Nanobody variants against a NusG-like N-terminal domain

The target was a NusG-like N-terminal domain-containing protein from Alphaproteobacteria.

Target sequence: MVVSSDTSKWYVVHCHSGFEKKVADAIMDEAKKVELEDFINEVSVPTQAVVEVRRGVRVNSEKKFFPGYVLVKMVMNDDTWHLVRDIPKVSNF

Starting nanobody, numbered sequentially along the chain: EVQLVESGGGLVQPGGSLRLSCAASGYTFSRILLGWYRQAPGKGREFVAAIGPGGNTTYADSVKGRFTISRDNSKNTVYLQMNSLRAEDTAVYYCAALPVDRPDSLYWGQGTQVTVSS

This is the structural model for those sequences.
């Protein structure tokens, strides 16, 4: 089954602060377990996207840009919606 | 390109209040994660509060119960209402924005100074 990227969109998942990585990992792990991984394309925790380059100097840091938020690129349907909503510590989707 | 313009900083007495504003342009406002950070002299930038497109909020423990983040989509503006201000709240406050469909494209405002002093 090939899922077109044209049907995937980014969604905002609100979760308990401090659980962003756990929620992100759980989304991907659960998608694999229930065979929805073709519909859940990417999971991004804003705190993992920080690679600071200051005037050519690489700075390794993990900064929580937006504690309490996880971004998910996925095809929205009843199955993917319930998968995300049922992840522990997800408060809103 | 997201552009952010902060306003509302100033000098205030301990126990006082200020409201910061951050006007956003260059992207669909309703699809932006918005937040406030602060940086005191000689310290790292510290998370203060965030608000998502759906209105859900997250606060740093140090400001819970004293600060309120809100957004007005009709004015493309995010606010930070700061009450019961203390000397340790003195910092440059930065507005931050993350477009939800570009999760690696973080935008910052220029900052506005808040000084709490008697």
């Amino acid at each position: 089954m090939v899922v077109s990227s044209d049907t995937s969109k980014w969604y905002v998942v609100h979760c308990h602060s401090g659980f962003e990585k756990k929620v992100a990992d759980a989304i991907m792990d659960e998608a694999k377990k229930v065979e929805l991984e073709d519909f859940i394309n990417e999971v991004s925790v804003p705190t993992q996207a920080v690679v600071e380059v200051r005037r050519g100097v690489r700075v390794n840091s993990e900064k929580k840009f937006f504690p309490g938020y996880v971004l998910v690129k996925m095809v929205m349907n009843d199955d993917t919606w319930h998968l995300v909503r049922d992840i522990p510590k997800v408060s809103n989707f | 390109e997201v552009q952010l313009v902060e306003s509302g900083g100033g000098l205030v007495q301990p126990g006082g209040s200020l409201r910061l504003s951050c006007a956003a342009s260059g992207y669909t406002f309703s699809r932006i994660l918005l937040g406030w950070y602060r940086q005191a002299p000689g310290k790292g930038r510290e998370f203060v509060a965030a608000i998502g497109p759906g209105g859900n909020t997250t606060y740093a423990d140090s400001v819970k119960g004293r600060f309120t983040i809100s957004r007005d989509n009709s004015k493309n503006t995010v606010y930070l209402q700061m009450n019961s201000l203390r000397a340790e709240d003195t910092a440059v406050y930065y507005c931050a924005a993350l477009p939800v469909d570009r999760p690696d494209s973080l935008y910052w405002g220029q900052g506005t100074q808040v000084t709490v002093s008697s």

All structures and binding effects described here were inferred by computation, not observed in experiments.

For the I51F+T58L variant, predicted affinity declined sharply, and no reliable pose emerged. In CDR2, I51 had only grazed target Y69, but T58 had hydrogen-bonded to target H14 and the backbone of P67 while packing against that proline. Leucine lacks threonine's hydroxyl, a plausible cost, although the two swaps were not separated here.

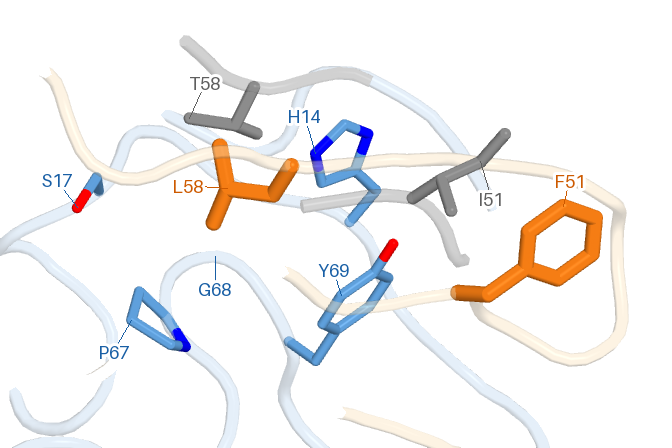
I51F+T58L near target H14, P67 and Y69, with old side chains in gray, new ones in orange and target residues in blue. These views use one predicted model apiece and draw its polar contacts as dashes; some don't hold up in repeat predictions, and the text doesn't count them.

Next to the starting design, the L98W variant was predicted to bind worse. L98 in CDR3 had packed against target P46 and F66, and tryptophan kept both while reaching T47 and F65. The extra contacts did not help, perhaps because a rigid ring fitted this hydrophobic patch poorly.

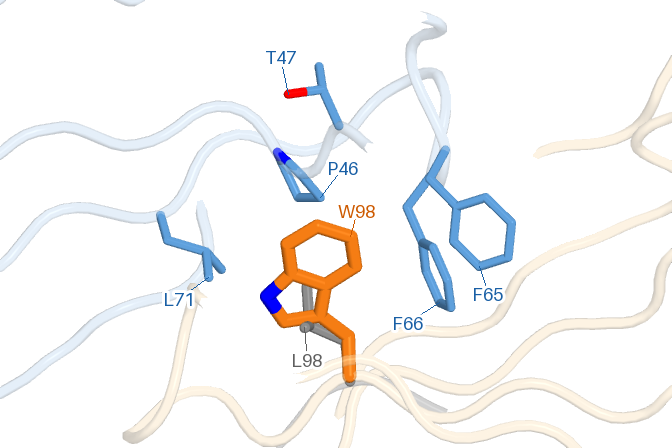
L98W beside target P46, T47, F65 and F66.

With G52R, the binder was expected to bind much less readily, and it had no dependable pose. G52 in CDR2 had made a backbone hydrogen bond to target Y69. Such a close approach of the main chain may have left little room for a side chain.

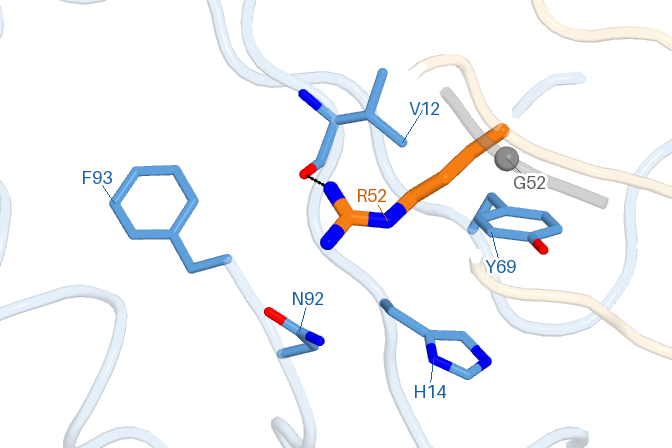
G52R near target V12, H14 and Y69.

In terms of predicted binding, L33Y+D104V was a large step backward, again without a trustworthy pose. L33 in CDR1 had rested against target F66 and Y69, while D104 in CDR3 had made no lasting contact. Tyrosine may have crowded those target rings, but an effect of valine on the CDR3 loop could not be excluded.

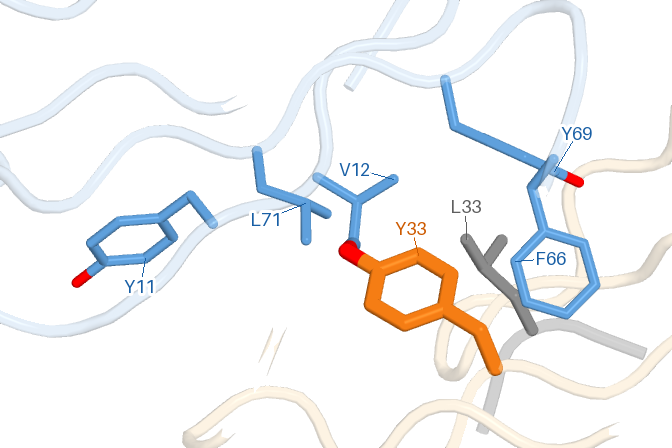
L33Y near target V12, F66, Y69 and L71.

For the L106Q variant, modelled affinity improved. L106 in CDR3 had packed against target F65, and glutamine preserved that contact while adding a hydrogen bond to the backbone of target T47. Framework residue Y37 also gained a hydrogen bond to target Q48 and packing against Q48 and F66. Glutamine probably suited this spot because its stem could lie along the ring while its amide reached a polar partner. This became the best design so far.

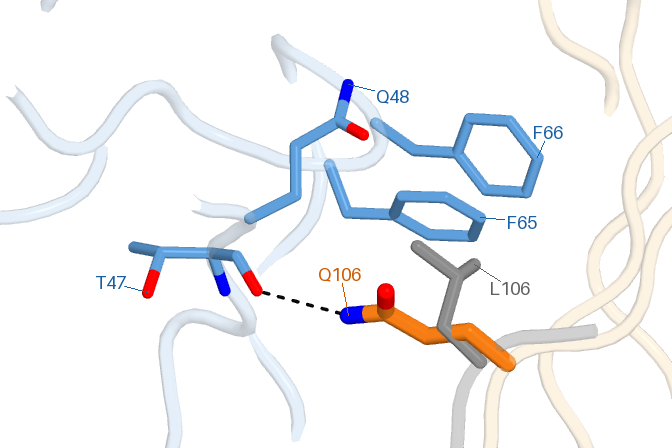
L106Q beside target T47, Q48 and F65.

Next to the best design so far, the N56G+T58L variant was predicted to bind far worse and could not be placed reliably. N56 in CDR2 had packed against target H14 and N92, hydrogen-bonded to N92 and made a backbone hydrogen bond to Y69. T58 had bonded to target H14 and P67. Removing two polar side chains together probably weakened the loop's hold, and glycine may also have made it more flexible.

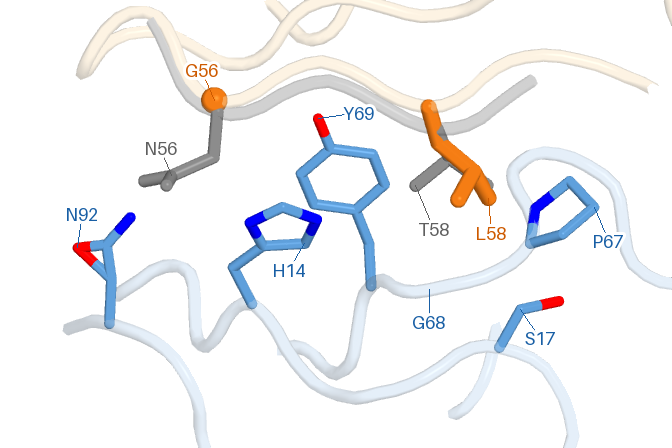
N56G+T58L near target H14, P67, Y69 and N92.

With L98E+P103Y, the binder was expected to bind less readily. Glutamate kept leucine's contacts with target P46, F65 and F66, but put a charge against nonpolar groups. P103 in CDR3 had packed against target W10, S44 and L71, whereas tyrosine reached only W10. Binder L33 gained target V12, while Y37 lost packing against target Q48 and F66. Either swap could have caused the decline.

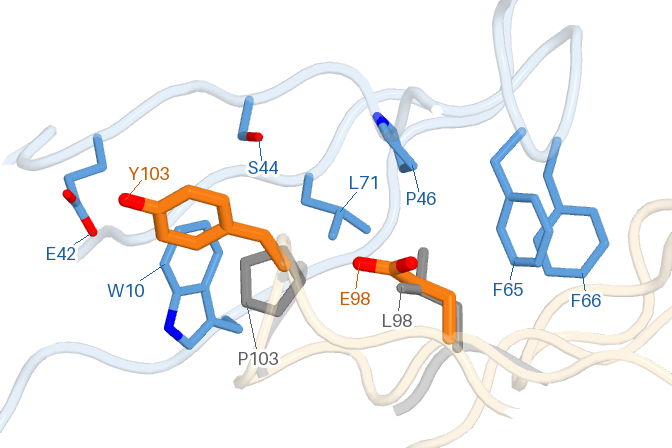
L98E+P103Y near target W10, S44, P46, F65, F66 and L71.

In terms of computed binding, L33M+Q106M was a major setback. M33 added target L71 to leucine's contacts, and M106 packed against target F65 and F66 but gave up the hydrogen bond to T47. Binder R31 lost its bond to the backbone of target W10, and Y37 lost its contacts with target Q48. Trading hydrogen bonds for nonpolar contact seemed a poor exchange, though neither swap was isolated.

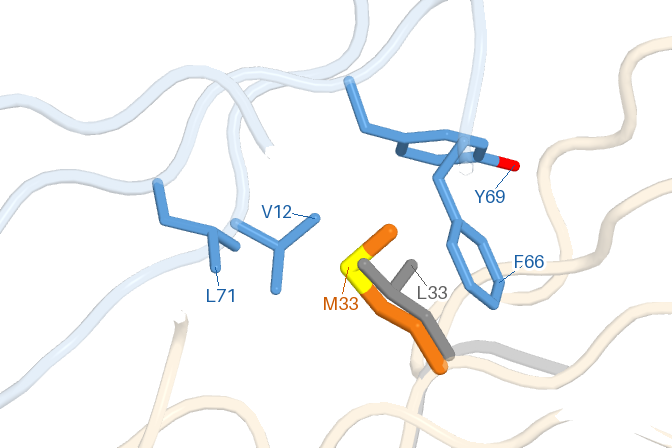
L33M beside target F66, Y69 and L71.

For the G52F+D101I variant, predicted affinity fell steeply, with no credible pose. G52 had made its backbone bond to target Y69, and D101 in CDR3 had lain against target W10. Since G52R alone had also lost the pose, crowding at position 52 was the likelier explanation.

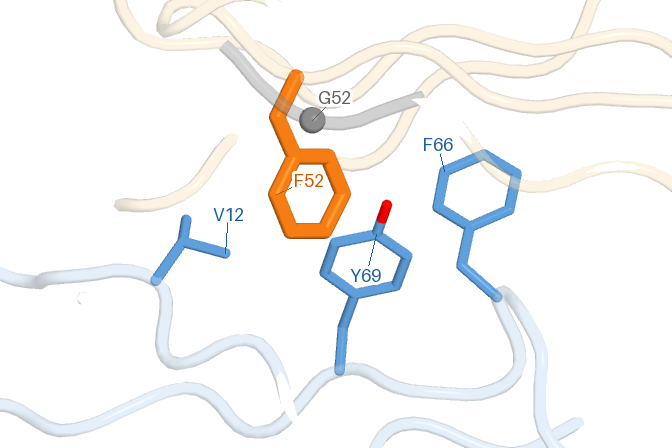
G52F near target V12, F66 and Y69.

Compared with the best design so far, the L98F variant was modelled as binding much worse. Phenylalanine retained target P46, F65 and F66 and added L71, but binder P103 lost L71, and Y37 lost packing against target Q48 and F66. The ring apparently gained contact at its neighbours' expense. As with tryptophan, an aromatic side chain seemed a poor fit here.

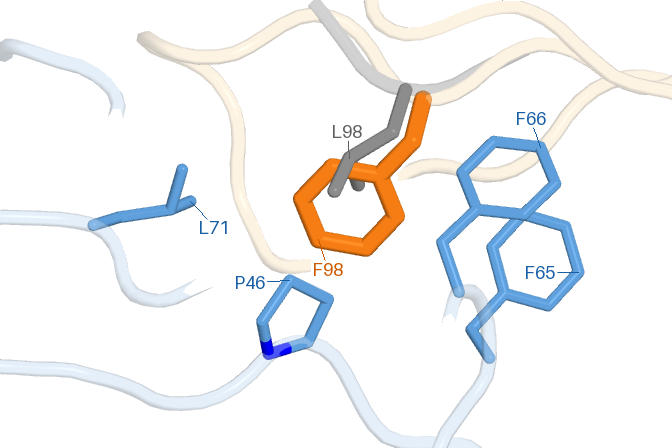
L98F beside target P46, F65, F66 and L71.

With L33F+N56V, the binder was expected to bind far less readily. F33 extended its packing to target V12 and L71. V56 kept target H14 and the backbone bond to Y69 but lost N92, and binder T57 lost its backbone bond to target H14. Binder Y37 exchanged target Q48 for a bond to the K64 backbone, while A96 and W108 gained packing. The added contacts may not have made up for a weaker polar network around CDR2.

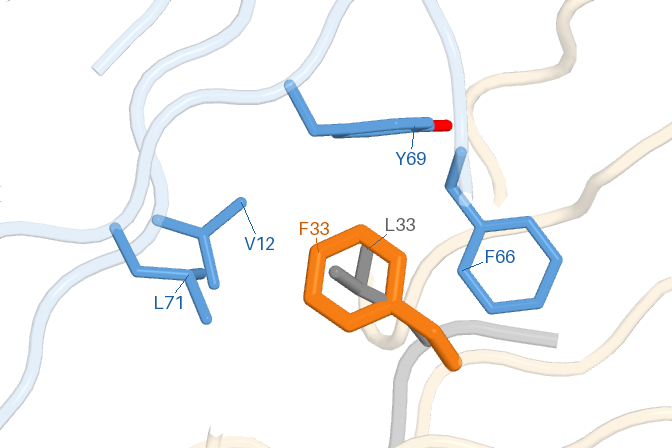
L33F beside target V12, F66, Y69 and L71.

For predicted binding, G52I+N56R was a large step backward. I52 packed against target V12 and Y69 but lacked glycine's backbone bond, and R56 still touched target N92 without hydrogen-bonding to it. Binder P53 lost target V12 and T57 lost its bond to target H14, although T58 gained one to target Y69. The pattern suggested that the larger side chains had displaced CDR2.

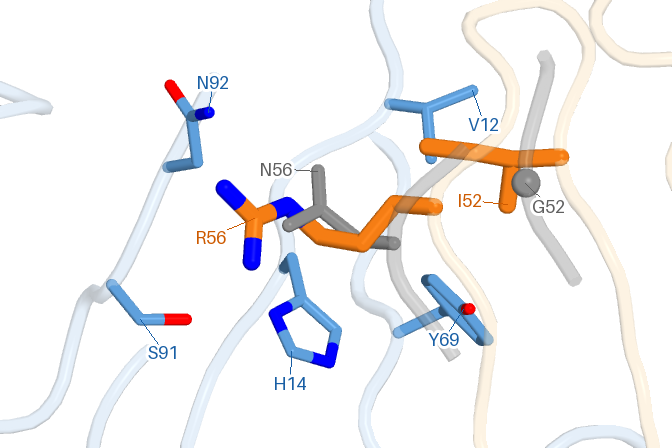
G52I+N56R near target V12, H14, Y69 and N92.

For the L34Y+A96Q variant, computed affinity declined. Position 34 in CDR1 only brushed target F66 before and after, and position 96 in CDR3 packed against it as either alanine or glutamine. Binder Y37, however, lost its contacts with target Q48 and F66, so the added bulk may have acted indirectly.

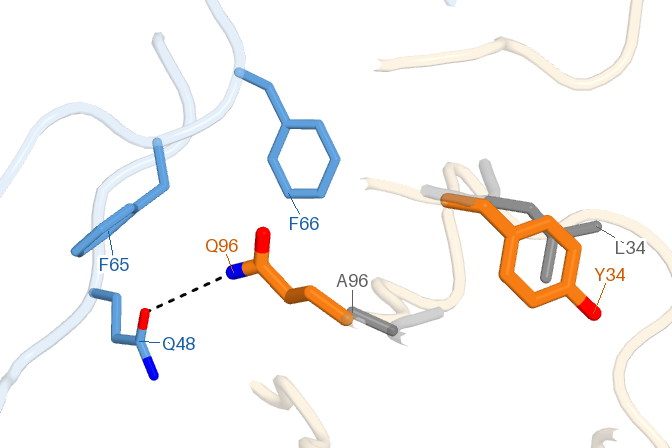
L34Y+A96Q near target Q48, F65 and F66.

Next to the best design so far, the G35R+G52K variant was predicted to bind far worse, and its pose was uncertain. G35 in CDR1 had skimmed target F66, and G52 had bonded to target Y69. Both swaps put long, charged side chains where there was probably little space, in keeping with the earlier results at position 52.

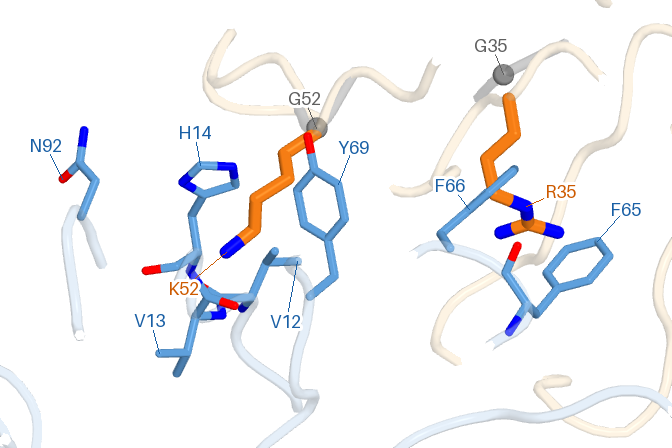
G35R+G52K laid onto the earlier design's pose, near target H14, F65, F66 and Y69.

With A50M+T58S, the binder was expected to bind much less readily. M50 in CDR2 packed against target F66 and Y69, as alanine had. S58 kept a hydroxyl, yet lost both of threonine's hydrogen bonds and scarcely reached target P67. Binder G52 and T57 also lost their backbone bonds to target Y69 and H14, respectively. Methionine may have pushed the loop away, or threonine's methyl group may have been needed to seat it.

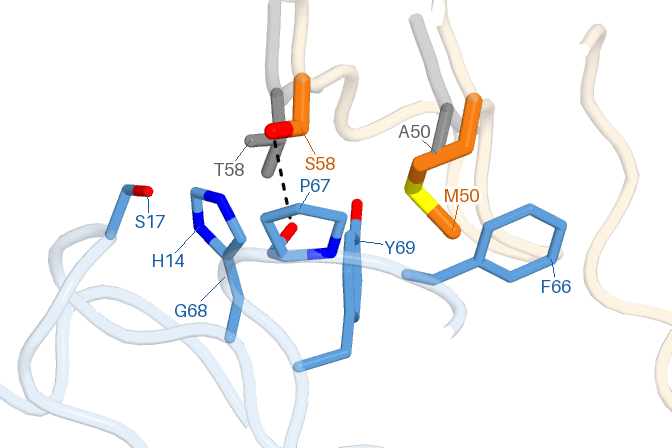
A50M+T58S near target H14, F66, P67 and Y69.

In terms of predicted binding, N56T+L98V was an improvement. T56 kept the packing against target H14 and N92 and the backbone bond to Y69, gave up the hydrogen bond to N92, and gained packing and another hydrogen bond with Y69. The smaller V98 held target F65 and F66 but lost P46. Binder L33 gained target V12 and L71, and A96 gained target F65. Compact side chains may have let the surfaces settle closer, though the credit could not be divided. Both swaps joined L106Q in the best design so far.

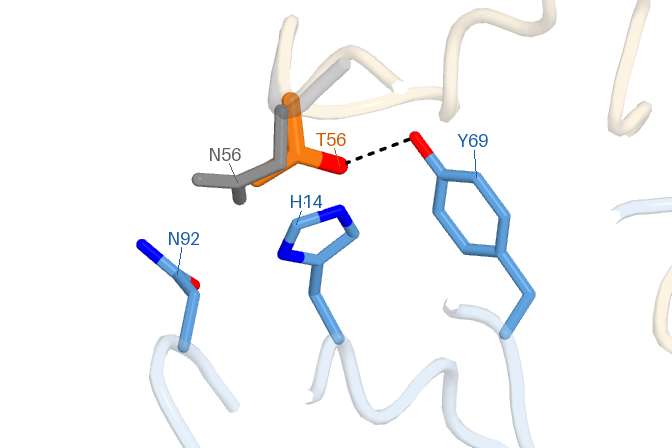
N56T beside target H14, Y69 and N92.

For the T57F+R102L variant, modelled affinity improved. F57 in CDR2 made the same backbone bonds to target H14 and Y69 as threonine, and position 102 in CDR3 had no persistent target contact before or after. Binder D101 lost its packing against target W10. These contacts did not explain the gain. Both swaps were carried forward.

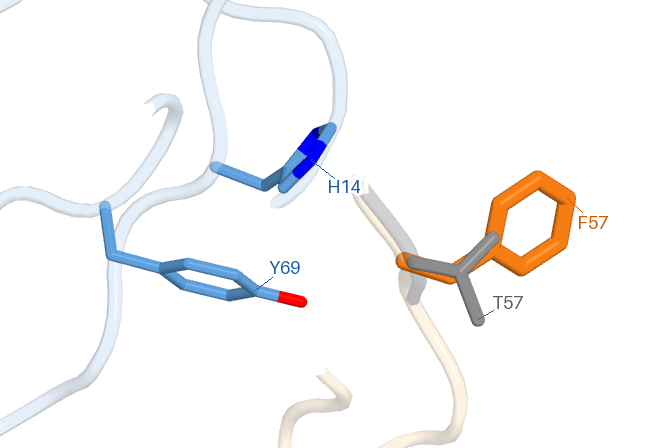
T57F beside target H14 and Y69.

Next to the best design so far, the I51F variant was predicted to bind worse. Like isoleucine, phenylalanine only grazed target Y69, so the contacts offered no explanation. The drop was milder than with I51F+T58L, which suggested that T58L had added to that loss, although the backgrounds differed.

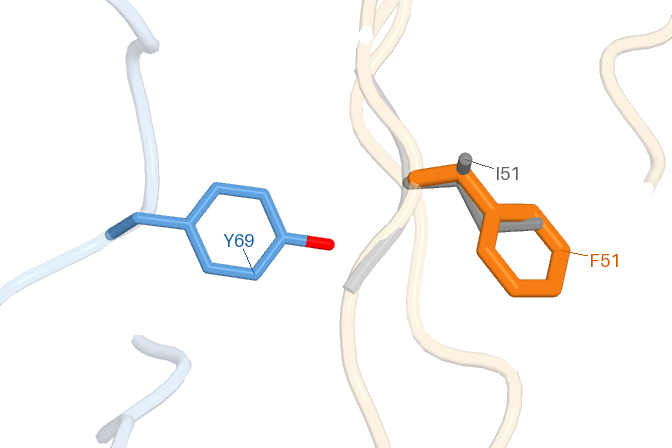
I51F near target Y69.

The best design overall carried N56T+T57F+L98V+R102L+L106Q. It was predicted to bind far better than the starting nanobody, with a confidently modelled interface.

Final sequence: EVQLVESGGGLVQPGGSLRLSCAASGYTFSRILLGWYRQAPGKGREFVAAIGPGGTFTYADSVKGRFTISRDNSKNTVYLQMNSLRAEDTAVYYCAAVPVDLPDSQYWGQGTQVTVSS

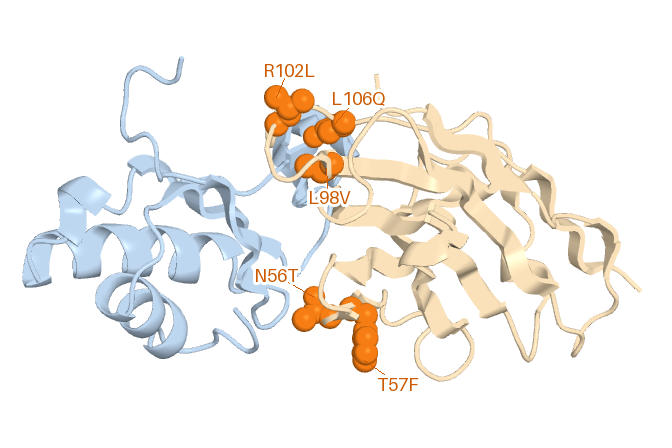
The whole final complex, with the target in pale blue, the binder in pale orange and the side chains that differ from the start as orange spheres.

The predictions favored a binder that covered the target's hydrophobic surface with modestly sized side chains in its CDRs. Target F65, F66 and P67 were covered by framework Y37, F47 and W108 together with A50, A96 and V98, and Y37 also bonded to the F65 backbone. Binder L33 lay against target V12, F66, Y69 and L71, while P53, V100 and P103 extended the packing across target V12, W10 and S44. Position 98 did best with an aliphatic residue, and position 106 with glutamine, which could both pack against target F65 and bond to the T47 backbone.

Around target H14, P67 and Y69, the predictions favored a close, hydrogen-bonded CDR2, with glycine at 52, a small polar residue such as threonine at 56, intact backbone bonds at 57 and threonine at 58. They disfavored every replacement tried at 52, aromatic rings at 51 and 98, and variants that enlarged L33 or replaced T58, though those last two positions were only changed in pairs. Added packing generally did not pay when it came with the loss of hydrogen bonds or of neighbouring contacts.